Mutating a minibinder against a helix-turn-helix transcriptional regulator

The target is a helix-turn-helix transcriptional regulator.

Target sequence: MKTATMRSACPISCTLDVLGDKWSLLIMRDLLLFGTNSFGEFLLSDEKIARNILADRLEVLVKEAFIVKEVSPDNKSKFLYYPTKKGVDLVPMLLQLAAWSQKHNPSCKPKKEVAAYTDSKGKAMRDLKKRIRQ

Starting binder, the first baseline: SQEQEDRQDRLYIPNQRRKLREARARLAAAEASGEASEEDLEFMRDWIEFMEVALEYVEDRLAARNQ

Predicted structure:
């Protein structure tokens, strides 16, 4: 039998136990919103994550089922990362983090890829699904 | 800067088109295997749509600036 974390049953606390480090949400931002899907690409982030930290964080994100790691069909010595359903569920949370920071910190400026998703993301997805399903 | 953003868009677009092709091939392989659940296949289709919308946004933005 595996006990729940003894720290707290609060859902915010549970989230921080997994994603509360400095890097995990930035990796998920890069994958989900910026289209990054390889180790070399993640290293190019503006925040300049170190190689050993990136390797460790990617391992944790795979273990916790936010992403899957697959061998590239074009280069068998290269790995590609794809989100899971659990990982994609982070998109609204990432957008709310950005919105909160933009509201309360005037030095924060929206990155163009994030700005595209703030109000129009759900509408564009709904409109596209209508057209495709016809 | 505007020139820096244009350079990033020009690099982003072909890379994302390649990743879309990879994702579509991944879906096709999963469909052909018969081992993926319909829920998994629908998730893969939804993710591809998400990628397409993001790419289209950047393509439209670059085209508008070049007009």
């Amino acid at each position: 039998m595996k006990t729940a974390t003894m720290r707290s049953a609060c859902p915010i606390s549970c989230t921080l136990d997994v994603l509360g480090d400095k890097w995990s949400l930035l990796i998920m931002r890069d994958l989900l919103l910026f289209g990054t899907n390889s180790f070399g690409e993640f290293l190019l982030s503006d925040e300049k994550i170190a190689r050993n930290i990136l390797a460790d964080r990617l391992e944790v994100l795979v273990k916790e089922a936010f992403i899957v790691k697959e061998v590239s069909p074009d280069n068998k010595s290269k790995f590609l990362y794809y989100p899971t359903k659990k990982g994609v569920d982070l998109v609204p949370m990432l957008l709310q983090l950005a919105a909160w920071s933009q509201k309360h910190n005037p030095s924060c400026k929206p990155k163009k890829e994030v700005a595209a998703y703030t109000d129009s993301k759900g509408k564009a997805m709904r409109d596209l699904k209508k057209r495709i399903r016809q | 800067s505007q020139e820096q953003e244009d350079r990033q868009d020009r690099l982003y677009i072909p890379n994302q088109r390649r990743k879309l092709r990879e994702a579509r091939a991944r879906l096709a392989a999963a469909e052909a295997s018969g081992e993926a659940s319909e829920e998994d296949l629908e998730f893969m289709r939804d993710w591809i749509e998400f990628m397409e919308v993001a790419l289209e946004y950047v393509e439209d933005r670059l085209a508008a600036r070049n007009q």

All structures and binding effects here, however plausible, are computed predictions rather than measurements.

The first mutant changes binder tryptophan 47 to tyrosine. The tryptophan rests against target Leu32, Pro83 and Val88. The mutation is predicted to be damaging and is dropped. No reliable pose emerges, but a smaller ring may cover this nonpolar patch less well.

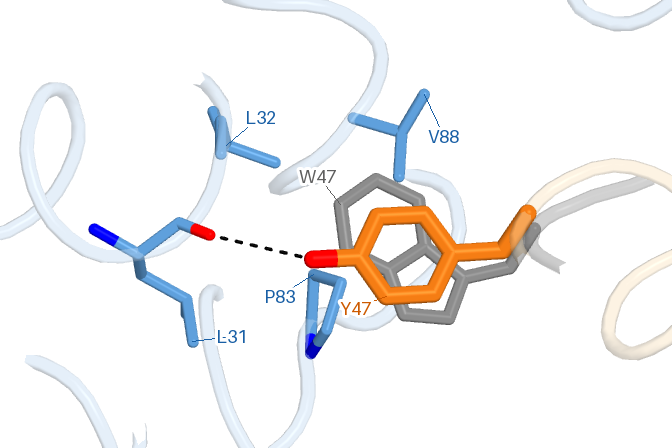
Tryptophan 47 to tyrosine, with the old side chain gray, the new one orange, and target Leu31, Leu32, Pro83 and Val88 blue. Only one of the repeated predictions is pictured each time, with dashes for its possible hydrogen bonds; the text follows the consensus of the predictions, so the two can differ.

Next come glutamate 22 to glutamine and arginine 61 to glutamine. Both old residues sit near like charges, target Asp74 and Lys112 respectively. The pair is predicted to be tolerated, and the baseline stays. Gln22 hydrogen-bonds to target Asn37 and touches Leu80, while Gln61 makes no lasting contact. Relieving these repulsions seems to bring little net benefit.

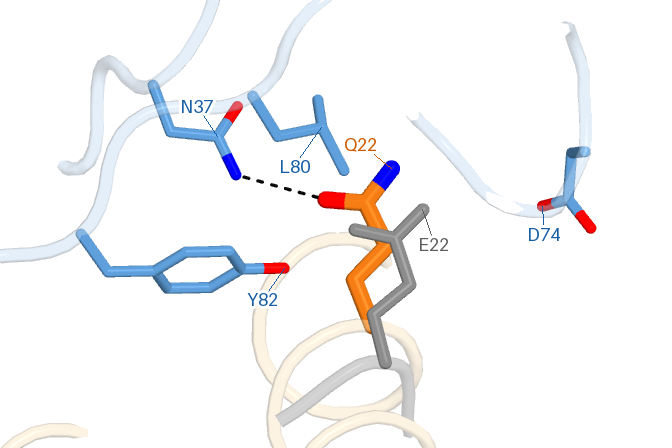
Glutamate 22 to glutamine, with target Asn37, Asp74, Leu80 and Tyr82.

Tryptophan 47 to aspartate replaces the ring lying on target Leu32, Pro83 and Val88. It is predicted to be severely damaging and is discarded. The binder cannot be placed with confidence; a short, charged side chain probably suits this hydrophobic surface poorly.

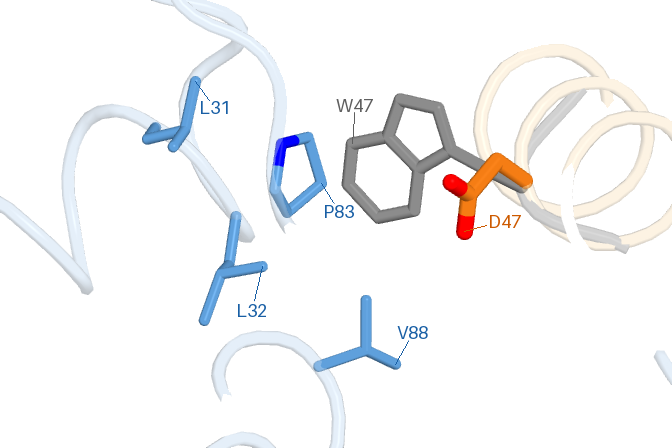
Tryptophan 47 to aspartate, overlaid on the baseline pose, with target Leu31, Leu32, Pro83 and Val88.

In the first helix, glutamate 22 to aspartate is paired with arginine 26 to tryptophan. Glu22 lies near target Asp74, while Arg26 touches target Tyr82 and forms a salt bridge with Glu70. This mutant is predicted to be damaging and is not kept. Trp26 still meets target Tyr82, which Asp22 only grazes, and the binder shifts. Losing the salt bridge may contribute.

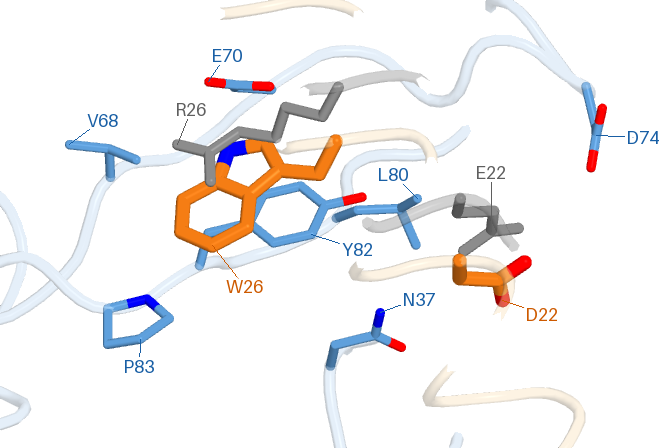
Arginine 26 to tryptophan and glutamate 22 to aspartate, with target Glu70, Asp74 and Tyr82.

Glutamine 16 to phenylalanine and alanine 54 to serine alter light contacts, the former with target Phe34 and Gly35, the latter with Tyr117. They are predicted to be tolerated, leaving the baseline unchanged. Phe16 packs more fully on the same neighbors and Ser54 hydrogen-bonds to target Tyr117. The contacts do not explain why no gain follows.

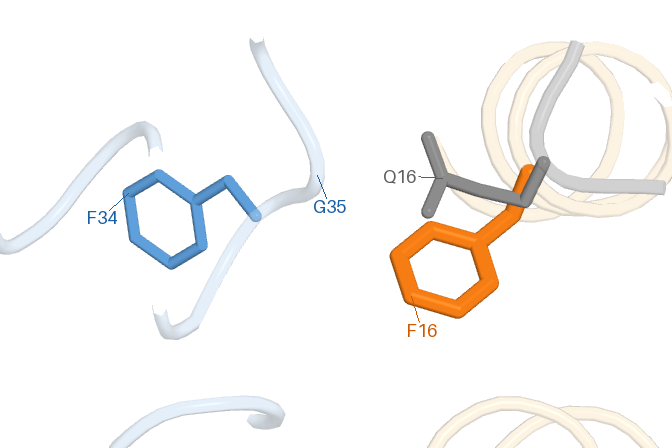
Glutamine 16 to phenylalanine, with target Phe34 and Gly35.

In the second helix, glutamate 49 to serine accompanies phenylalanine 50 to leucine. The old residues lean on target Leu128 and Tyr117 respectively. The combination is predicted to be damaging and is set aside. Shortening both side chains may weaken packing, though there is no dependable pose to check.

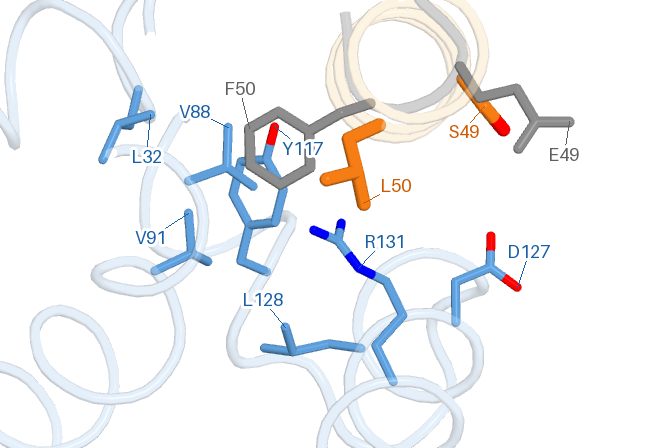
Phenylalanine 50 to leucine and glutamate 49 to serine, with target Val91, Tyr117, Leu128 and Arg131.

Alanine 54 to proline changes a second-helix residue that just brushes target Tyr117. It is predicted to be advantageous and becomes the baseline. Pro54 sits against target Glu113 and Tyr117, and binder Phe50 now reaches target Leu33. Proline usually strains a helix, but here its compact ring may improve the fit enough to compensate.

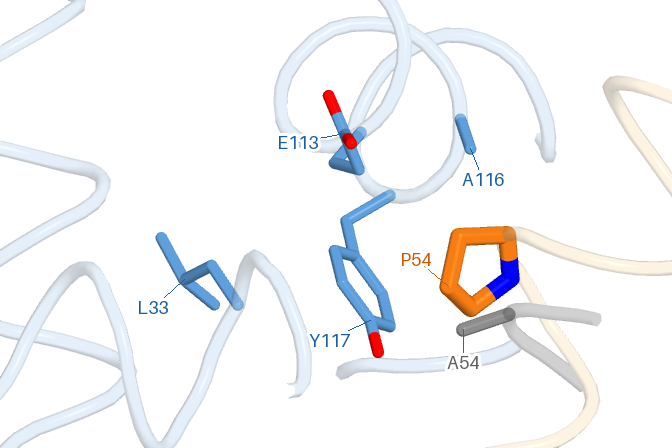
Alanine 54 to proline, with target Leu33, Glu113, Ala116 and Tyr117.

Lysine 19 to methionine follows, in the first helix. The lysine hydrogen-bonds to the backbone of target Gly35 and forms a salt bridge with Glu41. The change is predicted to be severely damaging and is rejected. No trustworthy pose results. Methionine has similar reach but no charged amine, which suggests that the amine matters.

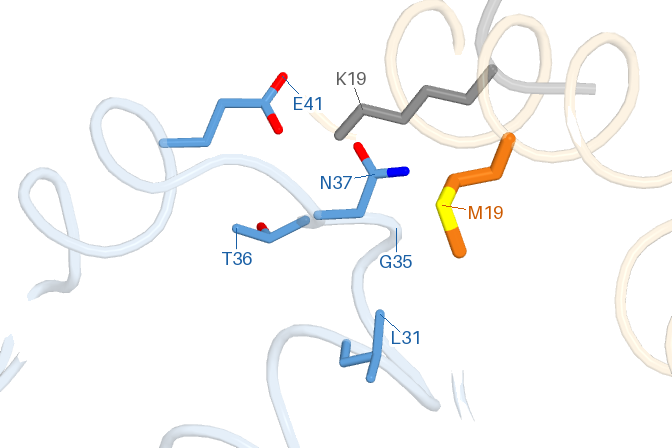
Lysine 19 to methionine, with target Gly35, Asn37 and Glu41.

Another mutant joins lysine 19 to asparagine with glutamate 49 to leucine. The originals form salt bridges with target Glu41 and Arg131 respectively. It is predicted to be strongly damaging, so the baseline holds. In a shifted pose, Asn19 hydrogen-bonds to target Gly35 and Asn37, and Leu49 hardly reaches target Arg131. Hydrogen bonds apparently cannot replace the lost charge pairs.

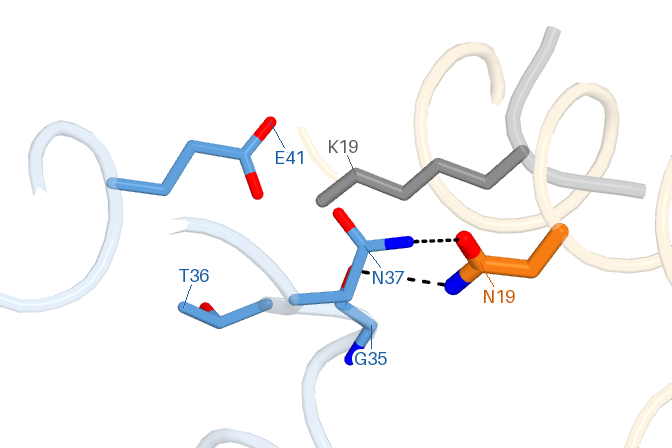
Lysine 19 to asparagine, with target Gly35, Thr36, Asn37 and Glu41.

Phenylalanine 43 to tyrosine comes with phenylalanine 50 to methionine. Phe43 covers target Pro83, Thr84, Lys85 and Val88, and Phe50 meets target Leu33, Val91, Tyr117 and Leu128. The pair is predicted to be tolerated but is not adopted. Tyr43 retains most of its neighbors and Met50 still packs against target Val91 and Leu128, so similar nonpolar coverage probably suffices.

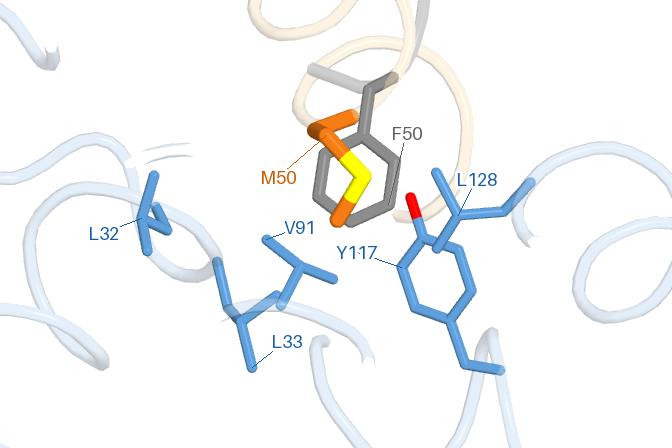
Phenylalanine 50 to methionine, with target Leu33, Val91, Tyr117 and Leu128.

Tryptophan 47 to phenylalanine is combined with valine 53 to tryptophan. Trp47 contacts target Leu32, Pro83 and Val88, and Val53 contacts target Tyr117 and Ala124. The mutant is predicted to be damaging and is dropped. Both new residues keep those partners, so the contacts leave the loss unexplained.

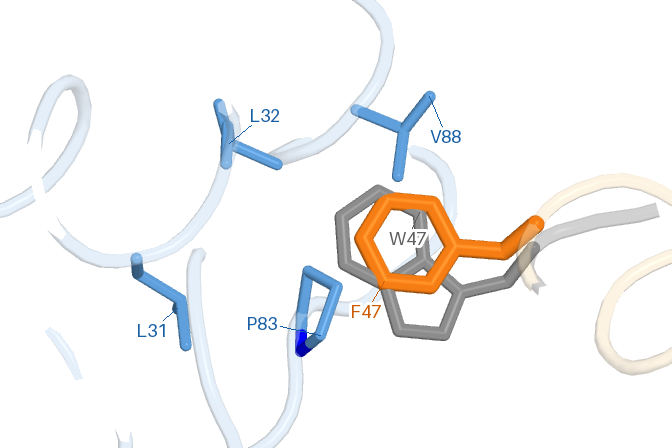
Tryptophan 47 to phenylalanine, with target Leu31, Leu32, Pro83 and Val88.

The next mutations are phenylalanine 50 to isoleucine and methionine 51 to leucine. Phe50 lies among target Leu33, Val91, Tyr117 and Leu128, whereas Met51 has no stable partner. Together they are predicted to be advantageous, and both enter the baseline. Ile50 still packs against target Val91 and Leu128, and Leu51 reaches target Gly35. Binder Trp47 gains a hydrogen bond to the backbone of target Leu31, and binder Lys19 gains one to target Asn37. The pair may help these neighbors seat better.

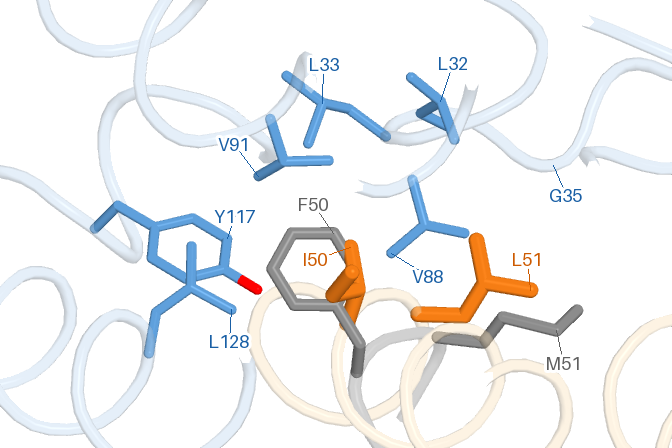
Phenylalanine 50 to isoleucine and methionine 51 to leucine, with target Gly35, Val91, Tyr117 and Leu128.

Glutamate 42 to leucine is tried with valine 53 to serine. Glu42 has no consistent contact, while Val53 rests on target Ala116 and Tyr117. This is predicted to be severely damaging and is discarded. Leu42 remains unengaged, Ser53 meets target Ala124, and the binder shifts, breaking the hydrogen bonds from its Trp47 to the target backbone. Losing valine's nonpolar support is a plausible cause.

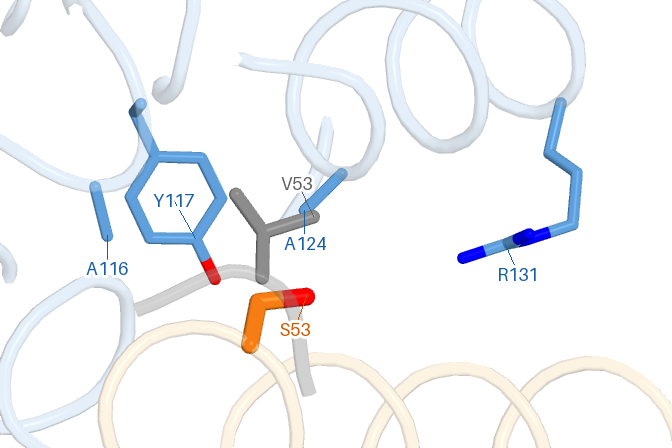
Valine 53 to serine, with target Ala116, Tyr117, Ala124 and Arg131.

Tryptophan 47 to tyrosine returns on the current baseline, where the tryptophan hydrogen-bonds to the backbone of target Leu31 and Leu32 and packs against both, plus Tyr82 and Pro83. It is again predicted to be damaging, and tryptophan stays. Tyr47 preserves the packing but loses the bond to target Leu32, and binder Lys19 loses its bond to target Gly35. The indole's particular geometry seems to count.

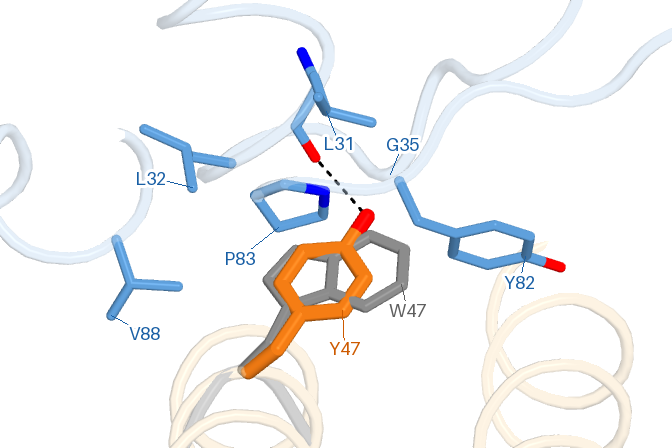
Tryptophan 47 to tyrosine, with target Leu31, Leu32, Tyr82 and Pro83.

Lysine 19 to glutamine and arginine 26 to tyrosine are made together. Lys19 engages target Gly35, Asn37 and Glu41, and Arg26 engages target Glu70 and Tyr82. The mutant is predicted to be strongly damaging and is rejected. Its placement is uncertain, but removing the positive partners of both target glutamates is a likely reason.

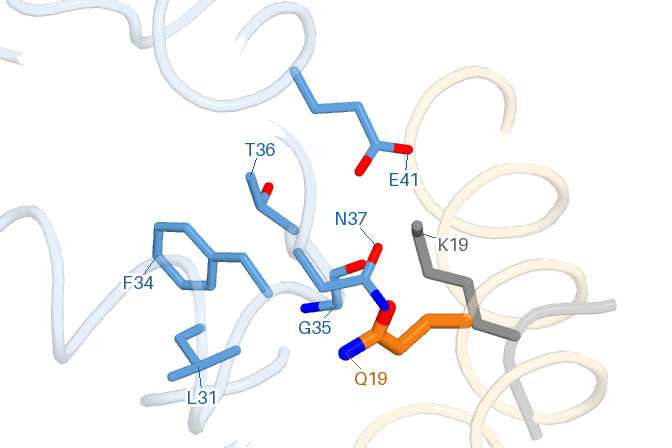
Lysine 19 to glutamine, with target Gly35, Asn37 and Glu41.

Tryptophan 47 to lysine is paired with valine 58 to tyrosine. Trp47 sits among target Leu31, Leu32, Tyr82 and Pro83, and Val58 touches target Lys112. The pair is predicted to be severely damaging and is not kept. No convincing pose is found. A charge in the tryptophan's site may be responsible, as with aspartate, though Tyr58 could contribute.

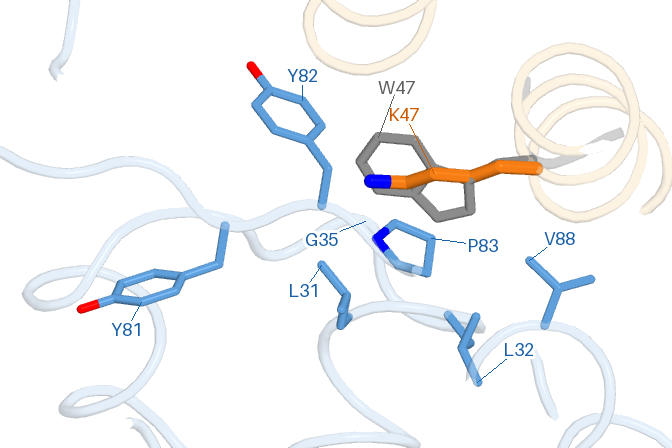
Tryptophan 47 to lysine, with target Leu31, Leu32, Tyr82 and Pro83.

Glutamine 8 to asparagine and arginine 61 to glutamate both concern target Lys112, which Gln8 skims and Arg61 approaches with a like charge. They are predicted to be strongly damaging, and the baseline stands. Neither new residue holds a contact, the pose moves, and binder Trp47 loses its hydrogen bond to target Leu31. Glu61 forms no salt bridge, and the local contacts do not account for so large a loss.

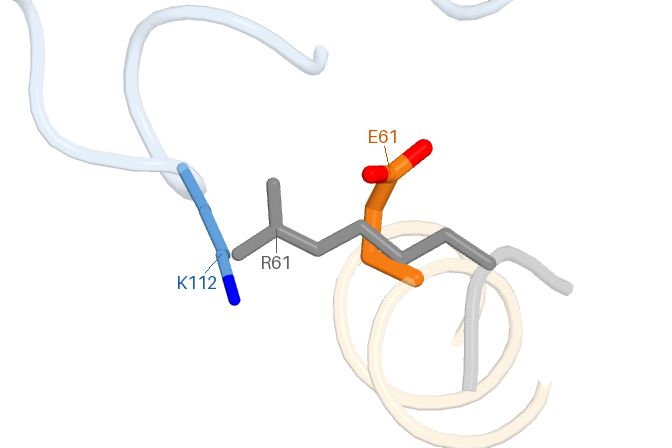
Arginine 61 to glutamate, with target Lys112.

Tyrosine 12 to phenylalanine accompanies phenylalanine 43 to alanine. Tyr12 lies against target Lys112 and Glu113, and Phe43 against target Thr84 and Lys85. This mutant is predicted to be advantageous and becomes the baseline. Both positions keep their partners, while binder Glu42 and Asp46 gain salt bridges to target Lys85. Removing the ring at 43 may let that lysine reach the acids, although neither mutation is tested alone.

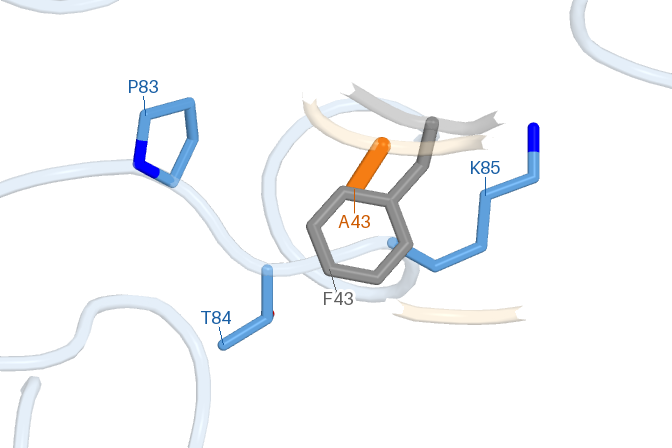
Phenylalanine 43 to alanine, with target Pro83, Thr84 and Lys85.

Glutamine 4 to glutamate and glutamine 8 to glutamate add negative charge early in the first helix. Gln4 has no regular contact, and Gln8 grazes target Lys112. They are predicted to be tolerated and are not carried forward. Glu4 stays free and Glu8 still only grazes the lysine, so both are probably too peripheral to matter much.

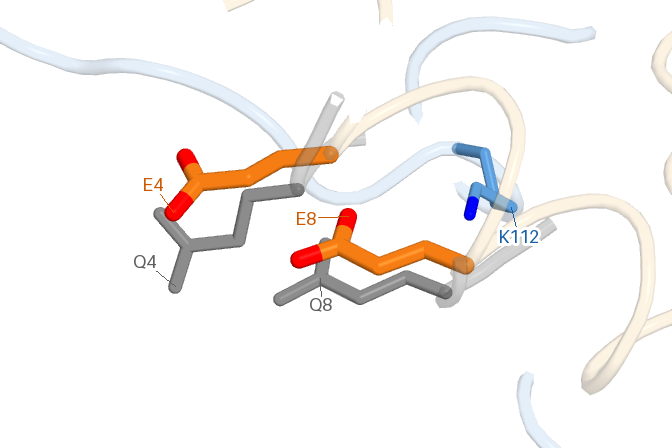
Glutamine 8 to glutamate and glutamine 4 to glutamate, with target Lys112.

The best design carries tyrosine 12 to phenylalanine, phenylalanine 43 to alanine, phenylalanine 50 to isoleucine, methionine 51 to leucine and alanine 54 to proline. It is predicted to be far better than the starting binder, with a confidently modelled interface.

Final sequence: SQEQEDRQDRLFIPNQRRKLREARARLAAAEASGEASEEDLEAMRDWIEILEVPLEYVEDRLAARNQ

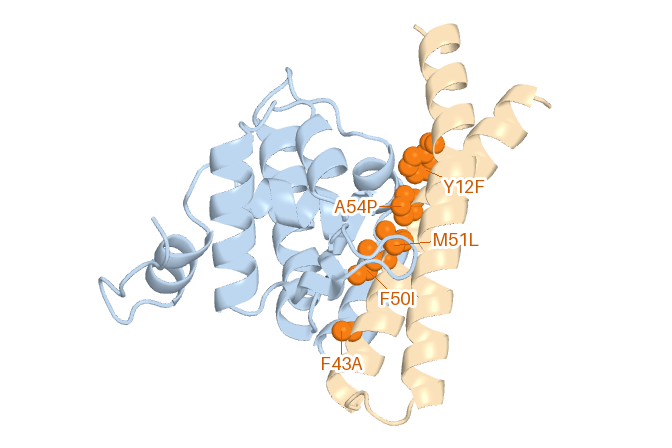
The final complex, with the target pale blue, the binder pale orange and the mutated side chains as orange spheres.

Against this target, the predictions favor a nonpolar core on the binder's second helix. Tryptophan at 47 packs between target Leu31, Leu32, Tyr82 and Pro83 while hydrogen-bonding to the backbone. Isoleucine at 50, paired with leucine at 51, covers target Val91, Leu128 and Ile132, and compact valine and proline at 53 and 54 fit against target Glu113, Ala116 and Tyr117.

Around that core they favor complementary charges: binder Lys19 for target Glu41, binder Arg26 for target Glu70, binder Glu49 for target Arg131, and binder Glu42 and Asp46 for target Lys85. Those last bridges appear with alanine at 43 and phenylalanine at 12. The predictions argue most directly against replacing binder Trp47, especially with a charged residue, or neutralizing Lys19. Paired mutations also caution against an aromatic at 26, a neutral residue at 49, serine or tryptophan at 53, and glutamate at 61.